A binder at this site on tail-specific protease, from Pseudomonadota, has to meet two kinds of chemistry. The edge of a β-strand offers backbone hydrogen bonds, while the hydrophobic surface beside it, running from a polar loop to a helix, calls for nonpolar side chains of matching shape. The designs here are 64-residue minibinders. All structures and binding outcomes are computed predictions, and none has been tested by experiment.

The target sequence, possibly a single domain of the protein, is: MSLSLEGIGAVLQMDDDYTLINSMVPGGPAAKSKAITVGDRIVGVGQAGKPMVDVIGWRLDDVVSLIKGPKGSKVRLEVLPAGKGTKTRVVTLTRERIRLEDRAVKMTIKTVGKEKVAVFDIPGFYVGLTDDVKVQLQKMAKQNVKSVIIDLRTNGGAR

The starting binder is: SLRLIDVIQLEKSREGGTVTKTFVFKFEDDNGEEVDLVVKAIAPDDESAEIVFSILFDLFLFSR

Computed backbone of the complex, before any changes:
């Protein structure tokens, strides 16, 4: 499972020789287009002004690399809809920086009786988590906190 | 200013599909007095809890 950070805001996976759209980031380019549905397959990727490239049978990492690109640039996707049809369509998307704020570490201070407890909610592990935790620990240090809860229950685990 | 002097892992518990691990990080303040921080990690598996512990240990050890 691969998330595109500067791209189209789609979570992609391999399904046989096809690149399957597994889910879409709310508010991202793919979702906003309303031209792409979960379950659709990407069979071609075209850069602006360039021919469509057939990506059937490609490794997922190579497809993702072709879809990523500079913020604000355009990419064309040839999409095979889910279901029995064989007709493809072409969708043009504008690349965006994909915001991951819903997956970032969050810290809140709770008061239980007379005590302050810091609660860290970590819904996912990501590059930069340690630095983000450090920032939240610095905020916590100003609060005279004696205990910390690390809530990983919504985390999919160490995958 | 706090200096990390010890870390104690208490017995873990498992309830349904979750693991709870509790750590006590012991620090010494500038007066030589002990200050403790209790950290409780509630995780879907042991590996996730250990990742968080490693992050905290590194941060507390090297943040002097």
């Amino acid at each position: 499972m691969s998330l595109s950070l500067e791209g189209i805001g789609a979570v992609l996976q391999m399904d046989d020789d096809y690149t399957l759209i597994n889910s879409m980031v709310p508010g991202g380019p793919a979702a906003k287009s309303k031209a792409i549905t979960v379950g659709d397959r990407i069979v071609g990727v075209g850069q602006a002004g360039k021919p469509m490239v057939d990506v059937i049978g490609w490794r997922l990492d190579d497809v993702v690399s072709l879809i990523k690109g500079p913020k604000g640039s355009k990419v064309r996707l040839e999409v095979l809809p889910a279901g029995k049809g064989t007709k493809t369509r072409v969708v043009t998307l504008t690349r965006e920086r994909i915001r991951l704020e819903d997956r970032a570490v969050k810290m809140t201070i709770k008061t239980v009786g007379k005590e302050k407890v810091a609660v860290f909610d970590i819904p996912g592990f990501y590059v930069g988590l340690t630095d983000d935790v450090k920032v939240q620990l610095q905020k916590m240090a100003k609060q005279n906190v004696k205990s910390v809860i690390i809530d990983l229950r919504t985390n999919g685990g160490a995958r | 200013s706090l200096r990390l002097i010890d870390v104690i892992q208490l017995e873990k518990s498992r309830e349904g599909g979750t693991v709870t691990k509790t750590f006590v990080f012991k620090f010494e303040d500038d007066n030589g007095e002990e200050v403790d921080l209790v950290v409780k990690a509630i995780a879907p598996d042991d590996e996730s809890a250990e990742i968080v512990f490693s992050i905290l240990f590194d941060l507390f050890l090297f943040s002097r």

The binder's fourth strand pairs with the target's edge strand, with binder Val38, Lys40 and Ile42 making backbone hydrogen bonds along target Lys146 to Leu152. The binder's helix lies alongside, reaching from target Phe125 and Ala158 to the helix that carries Leu129, Thr130, Val133, Lys134 and Leu137. Each mutant is made from and compared with the working design, meaning the best so far. Changes always refer to binder residues.

The first mutant, Leu37Gly with Ile55Tyr, is far less likely to bind, by the model. In the starting design Leu37 rests against target Lys146, Ser147 and Val148, and Ile55 fits against the target helix at Leu129, Thr130 and Val133. The mutant cannot be placed reliably on the target. Glycine removes a side chain and loosens a strand, while tyrosine may crowd the helix contact, so either could be responsible.

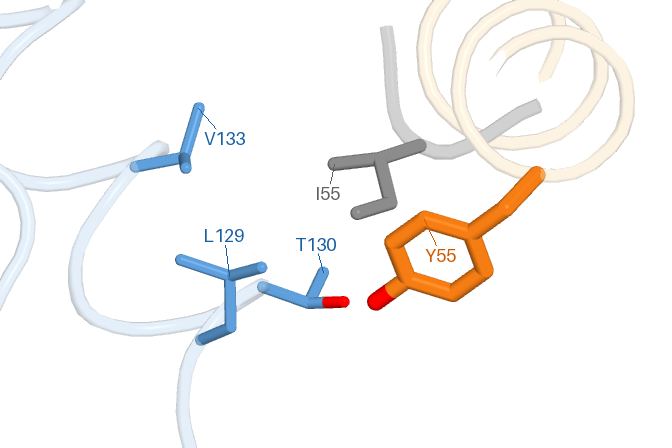
Ile55Tyr is overlaid on the starting pose beside target Leu129, Thr130 and Val133, with the old side chain in gray, the new one in orange and target residues in blue. Only one of the repeated predictions is pictured each time, with dashes for its possible hydrogen bonds; only those that persist from model to model count as bonds in the text.

Ile42Leu with Ile55Phe gives a poorer predicted binder. Ile42 normally hydrogen-bonds to the backbone of target Ile150 and Leu152 and leans on Arg153, but the mutant has no dependable placement. Both changes keep hydrophobic character and give up β-branching, which suggests that shape matters at one or both positions.

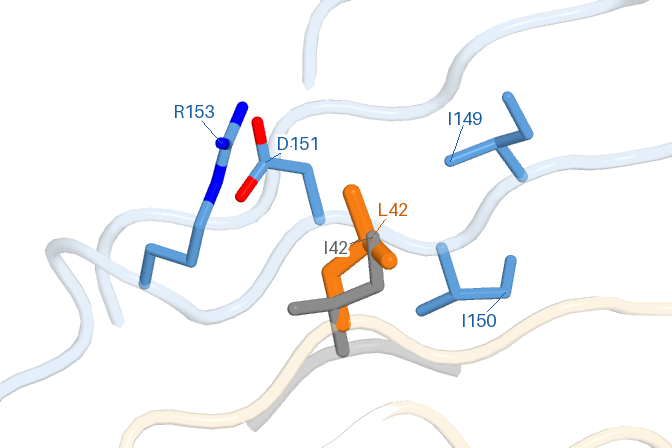
Ile42Leu is shown with target Ile149, Ile150, Asp151 and Arg153.

With Leu37Arg, Val39Ser and Ile42Ser, predicted affinity falls sharply. All three lie on the pairing strand, where the original side chains cover the target from Lys146 to Val148 and at Arg153. No clear binding arrangement remains. Polar replacements can still make backbone hydrogen bonds, but they probably supply too little of the nonpolar cover that supports the pairing.

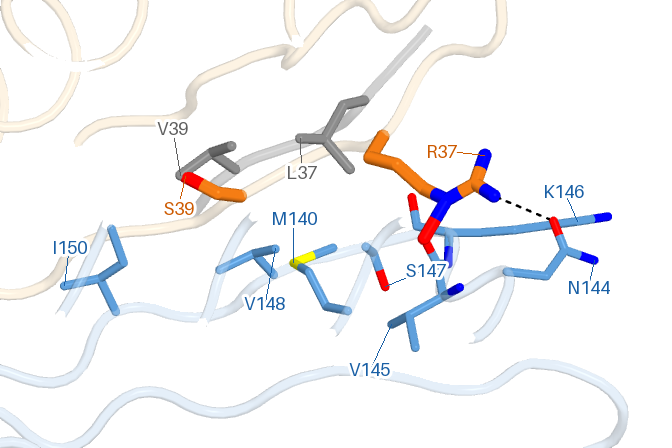
Leu37Arg and Val39Ser are shown near target Lys146, Ser147, Val148 and Ile150.

Val39Ile and Leu56Ala together are expected to hurt a great deal. Strand residue Val39 sits against target Val148, while helix residue Leu56 only grazes Val133 and Leu137. Those modest contacts do not readily explain why the model can no longer settle on a complex. The changes may instead disturb how the binder's own strand and helix fit together.

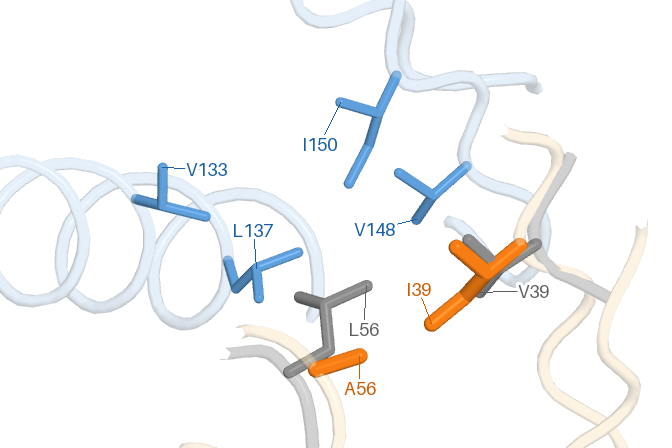
Val39Ile and Leu56Ala are shown with target Val133, Leu137, Val148 and Ile150.

Combining Ala43Leu, Glu47Val and Val52Leu is predicted to diminish binding greatly. In the working design Ala43 touches target Leu152, Glu47 touches Ala158, and Val52 nestles among Phe125, Ile150 and Leu152. The mutant's position on the target is uncertain. All three changes add hydrophobicity, but two also enlarge side chains that already meet Leu152, so crowding is a plausible cause.

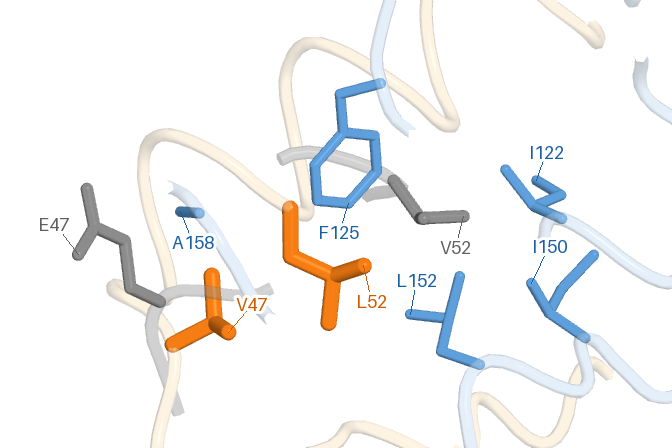
Val52Leu and Glu47Val are overlaid on the starting pose near target Phe125, Ile150, Leu152 and Ala158.

The mutant carrying Val38Glu, Ala43Phe and Ser48Tyr is a much poorer predicted binder. Val38 belongs to the strand pairing and touches target Ser147, Ala43 meets Leu152, and Ser48 lies against Phe125 while hydrogen-bonding to the backbone of Ala158. The model finds no convincing replacement for this arrangement. Two new aromatic rings may be more than this end of the site can hold, though the glutamate could also contribute.

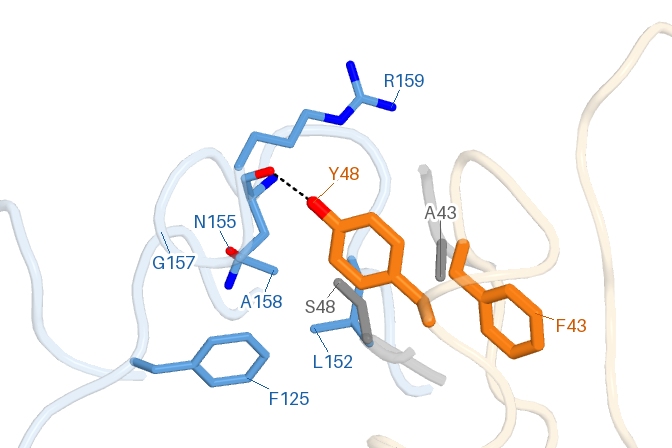
Ser48Tyr and Ala43Phe are shown with target Phe125, Leu152, Asn155 and Ala158.

Predicted affinity falls with Ala41Met and Ile55Ser, and the complex is again poorly defined. Ala41 has only a glancing contact with target Ile150, but that need not mean there is room for methionine. Serine, meanwhile, lacks the nonpolar bulk that Ile55 presents to Leu129, Thr130 and Val133.

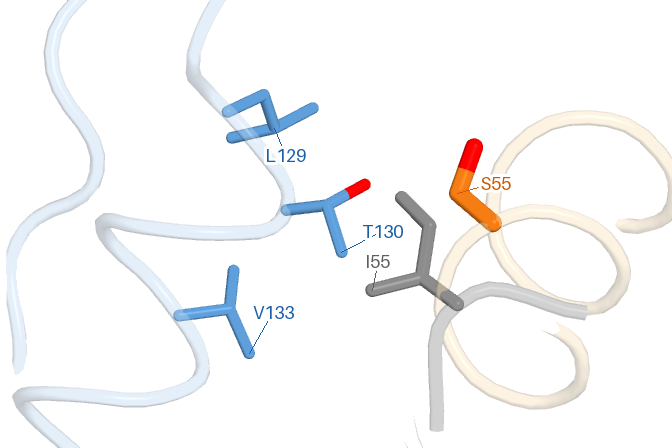
Ile55Ser is shown facing target Leu129, Thr130 and Val133.

Ile51Gln with Leu59Phe leaves predicted binding about the same. Both are on the binder's helix. Gln51 keeps the contact with target Phe125 but lets go of Ala158, and Phe59 keeps Lys134 and Leu137 while trading Thr130 and Val133 for Gln138. Elsewhere, contacts appear with target Val145 and Ile122, and binder Ile55 and Phe60 lose Leu129 and Leu137, respectively. The gains and losses seem to cancel, and the starting sequence remains the working design.

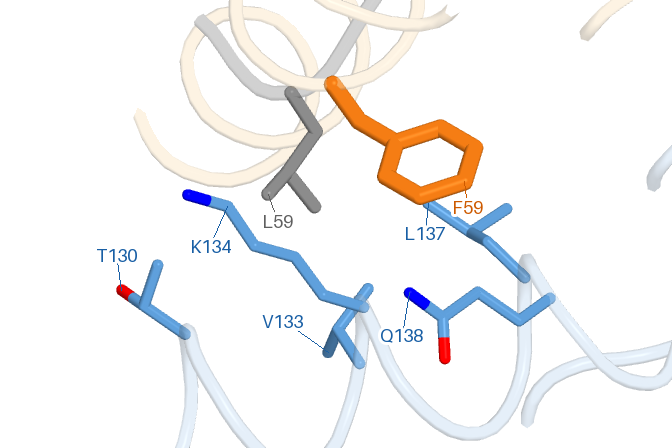
Leu59Phe is shown with target Thr130, Val133, Lys134, Leu137 and Gln138.

Pro44Arg with Ser63Gln is predicted to boost binding. In the loop after the pairing strand, Pro44 simply touches target Leu152, whereas Arg44 lies along Arg153 and hydrogen-bonds to the backbone of Arg153 and Asn155. Binder Thr18 also reaches Arg153, although Ser48 loses its bond to Ala158. Gln63, near the binder's end, just brushes Lys134. Arginine has hydrogen-bond donors that proline lacks, making it the likelier contributor, and both changes enter the working design.

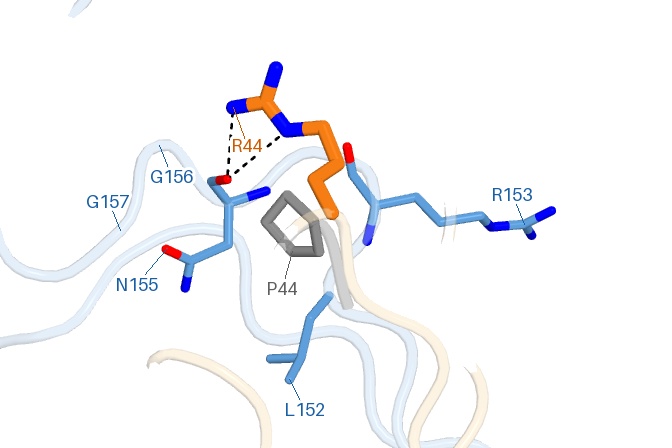
Pro44Arg is shown beside target Leu152, Arg153, Asn155 and Gly156.

Ala41Val, Ala49Asp and Leu56Tyr make the binder much less likely to bind, by the model. Val41 presses more fully against target Ile150 and Leu152, but on the helix Asp49 loses alanine's light touch on Leu152 and Tyr56 loses leucine's contact with Leu137. The whole binder shifts, with Ile42 gaining target Ile149 while Val39 leaves Val148, Ser48 leaves Phe125 and Thr18 leaves Arg153. The added bulk and charge seem to unseat it.

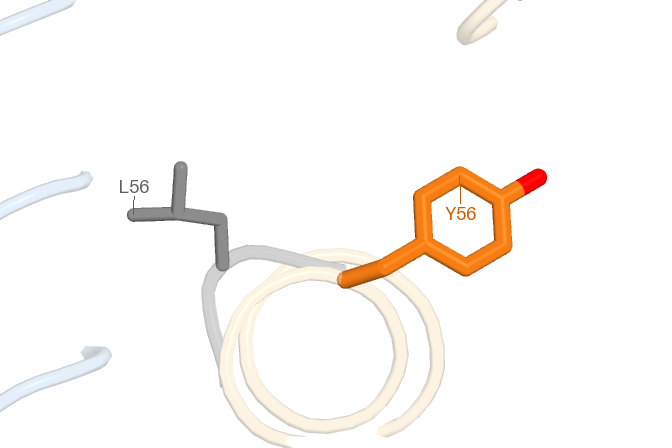
Leu56Tyr is shown with the earlier binder overlaid on the mutant's pose, and no target residue is near enough to be drawn.

Lys40Gly, Arg44His and Ser48Pro bring a steep drop in predicted affinity. They replace residues that pair with target Val148 and Ile150, bond to Arg153 and Asn155, and touch Phe125, respectively, and no reliable complex emerges. Glycine can destabilize a strand, proline can disrupt a helix, and histidine has less reach than arginine, so the cause cannot be narrowed down.

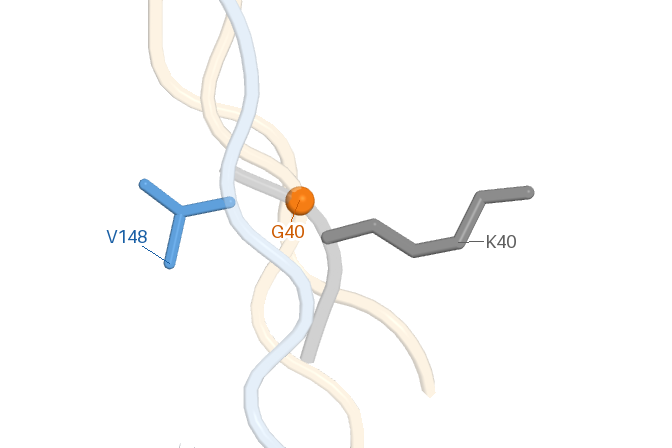
Lys40Gly is overlaid on the working design's pose beside target Val148.

Lys40Glu, Arg44Asn and Phe57Tyr make no appreciable difference to predicted binding and are not kept. Glu40 preserves the backbone bonds to target Val148 and Ile150 despite its reversed charge. Asn44 still touches Arg153 and bonds to its backbone, though the bond to Asn155 and binder Thr18's contact with Arg153 disappear. Position 57 stays out of the interface. A shorter polar residue thus appears able to do much of the work of Arg44.

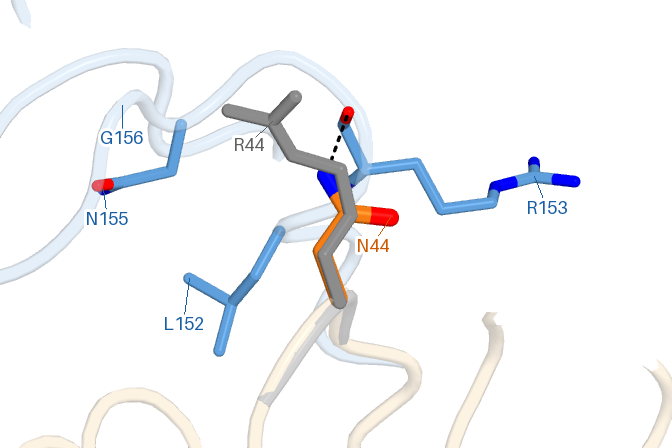
Arg44Asn is shown with target Leu152, Arg153, Asn155 and Gly156.

Pairing Lys40Glu with Ser48Asp is expected to hurt. Glu40 again keeps the strand bonds, and Asp48 still touches target Phe125. However, binder Leu37 and Val38 lose Ser147 and Arg44 no longer lies along Arg153, while Leu37 gains Met140. Since the previous mutant tolerates Lys40Glu, suspicion falls on the aspartate, whose charge would be costly to bury beside a phenyl ring.

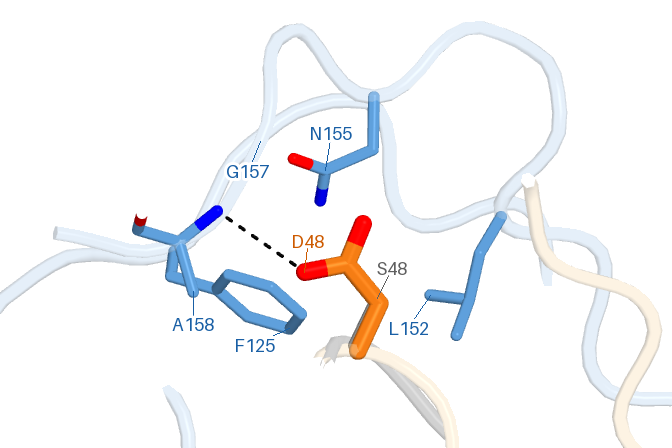
Ser48Asp is shown near target Phe125, Leu152, Asn155 and Ala158.

Arg44Trp, Val52Trp and Leu59Ile yield a far poorer predicted binder, with no well-defined position on the target. Tryptophan is unlikely to reproduce the bonds from Arg44 to the target loop, and it is probably too large for the space Val52 fills among Phe125, Ile150 and Leu152. The milder change at position 59, which faces the target helix, cannot be judged in this company.

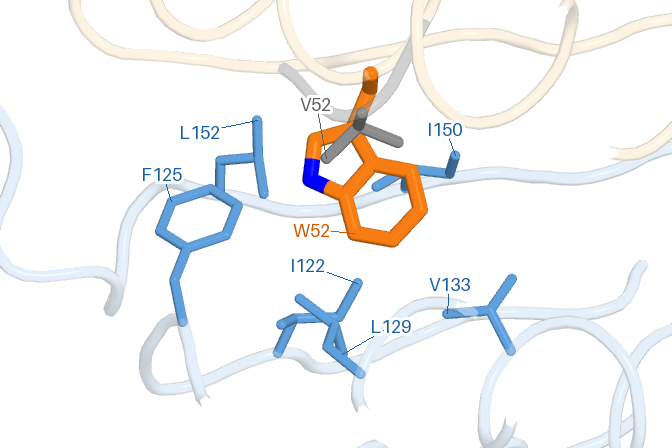
Val52Trp is shown among target Ile122, Phe125, Leu129, Val133, Ile150 and Leu152.

Predicted affinity rises with Ser13Glu, Val38Pro and Ile51Arg. Position 13, on the binder's second strand, has no lasting target contact before or after. Pro38, lacking an amide hydrogen, gives up the backbone bond to target Lys146 but keeps the bond to Val148 and the contact with Ser147. Arg51 touches Phe125 and Ala158 as isoleucine does. These contacts do not explain the gain, although proline may stiffen the start of the pairing. All three changes join the working design.

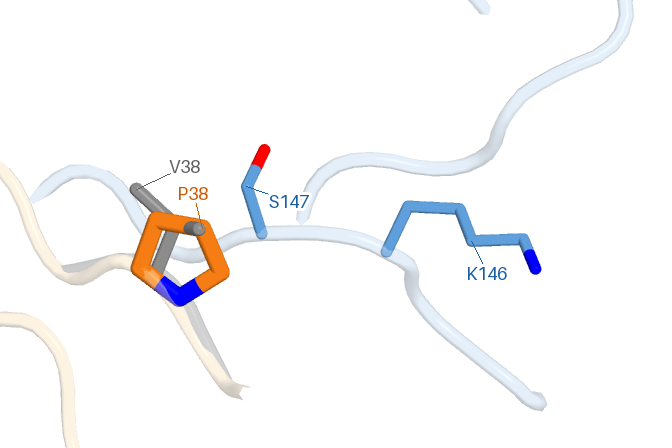
Val38Pro is shown beside target Lys146 and Ser147.

Ser48Ile with Phe62Ala is more likely to bind, by the model. Where serine touches only target Phe125, Ile48 also reaches Leu152, Asn155, Gly156 and Gly157. Position 62 makes no regular contact in either form, and binder Thr18 loses Arg153. The gain probably comes from filling the hollow between Phe125 and the target loop with a medium-sized nonpolar group, a reading consistent with the losses in mutants carrying aspartate, tyrosine or proline here. The working design takes both changes.

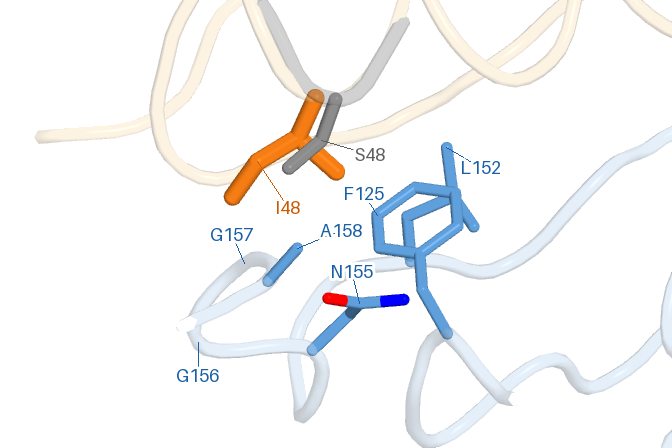
Ser48Ile is shown with target Phe125, Leu152, Asn155, Gly156, Gly157 and Ala158.

Phe23Lys, Asp45Arg and Leu59Ile are expected to help. Loop residue Asp45 has no stable contact, but Arg45 hydrogen-bonds to the backbone of target Gly156, whose lack of a side chain should leave it accessible. Ile59 retains leucine's contacts with Thr130, Val133, Lys134 and Leu137, which points to the tryptophans as the trouble in its earlier appearance. Position 23, on the third strand, remains outside the interface. The new bond is the most visible explanation, though it is not isolated, and all three are carried forward.

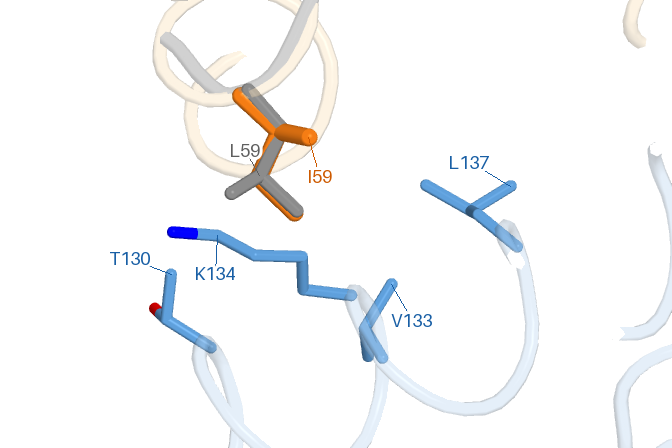
Leu59Ile is shown against target Thr130, Val133, Lys134 and Leu137.

Lys40Met, Ala41Val and Ala43Asp are predicted to diminish binding severely. Met40 keeps the backbone pairing, Val41 again makes fuller contact with target Ile150 and Leu152, and Asp43 brings a charge against Leu152. Binder Thr18 regains Arg153, but Ile42 loses its backbone bond to that residue, Ile48 loses Asn155 and Ile55 loses Leu129. As with the other Ala41Val mutant, closer local contact comes with losses elsewhere, suggesting that valine acts as a wedge, though the aspartate may be as damaging.

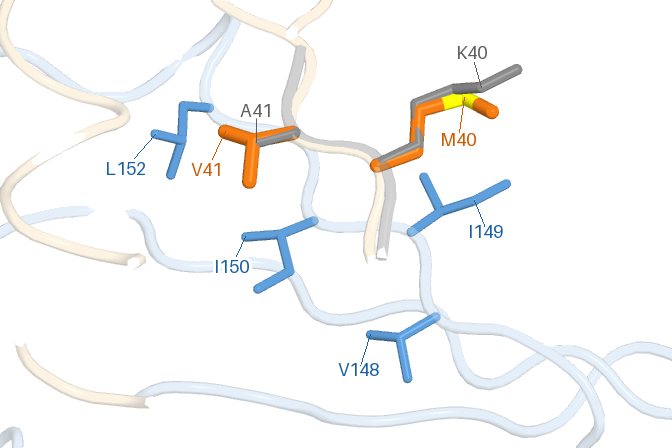
Lys40Met and Ala41Val are shown with target Val148, Ile149, Ile150 and Leu152, with the earlier binder overlaid on the mutant's pose.

With Ala41His and Ile55Ala, the binder is far less likely to bind, by the model, and cannot be placed with any certainty. Histidine puts a polar ring where alanine only skims target Ile150 and Leu152, while alanine at 55 is probably too short to cover Leu129 and Thr130. Every mutant that alters either position fares worse, although none alters one alone.

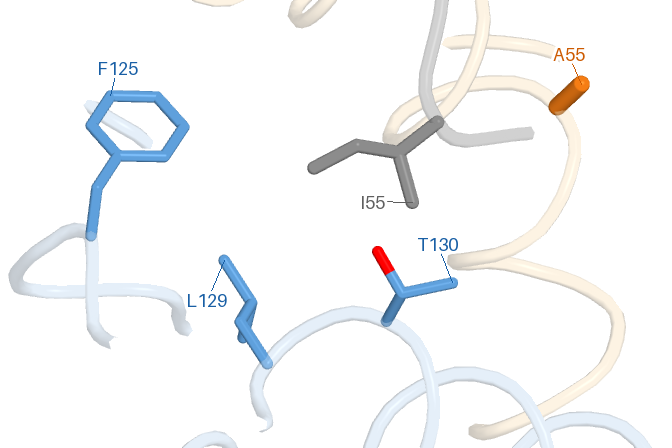
Ile55Ala is overlaid on the working design's pose near target Phe125, Leu129 and Thr130.

The best design overall is therefore the working design, which carries Ser13Glu, Phe23Lys, Val38Pro, Pro44Arg, Asp45Arg, Ser48Ile, Ile51Arg, Leu59Ile, Phe62Ala and Ser63Gln. It is a far better predicted binder than the start, and its interface is modelled with confidence.

Its sequence is: SLRLIDVIQLEKEREGGTVTKTKVFKFEDDNGEEVDLPVKAIARRDEIAERVFSILFDIFLAQR

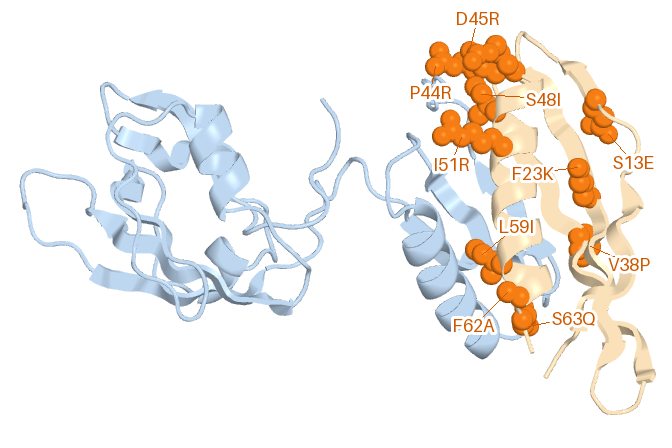
The whole final complex is shown with the target in pale blue, the binder in pale orange and the side chains that differ from the start as orange spheres.

For this target, the predictions favor a binder strand that pairs through positions 38, 40 and 42 with the target backbone from Val148 to Arg153. They favor keeping nonpolar Leu37, Val39 and Ile42 along it, and small alanines at 41 and 43 beside target Ile150 and Leu152. Proline is accepted at 38, and position 40 can be lysine or glutamate. In the following loop, hydrogen-bond donors at 44 and 45 are favored, with arginines reaching the backbone of target Asn155 and Gly156.

On the binder's helix, the predictions favor aliphatic side chains of closely matched size: Ile48 between target Phe125 and the loop, Val52 against Ile122, Phe125, Ile150 and Leu152, Ile55 against Leu129 and Thr130, and Leu56 and isoleucine or leucine at 59 against the target helix around Leu137, which Phe60 also touches. Position 51 accepts a long polar side chain beside Phe125. Because changes always come in groups, the preferences at single positions remain inferences. The patterns to avoid are glycine in the pairing strand, extra bulk at 41, 43 or 52, aromatic or very small residues at 55 or 56, and negative charge against target Phe125 or Leu152.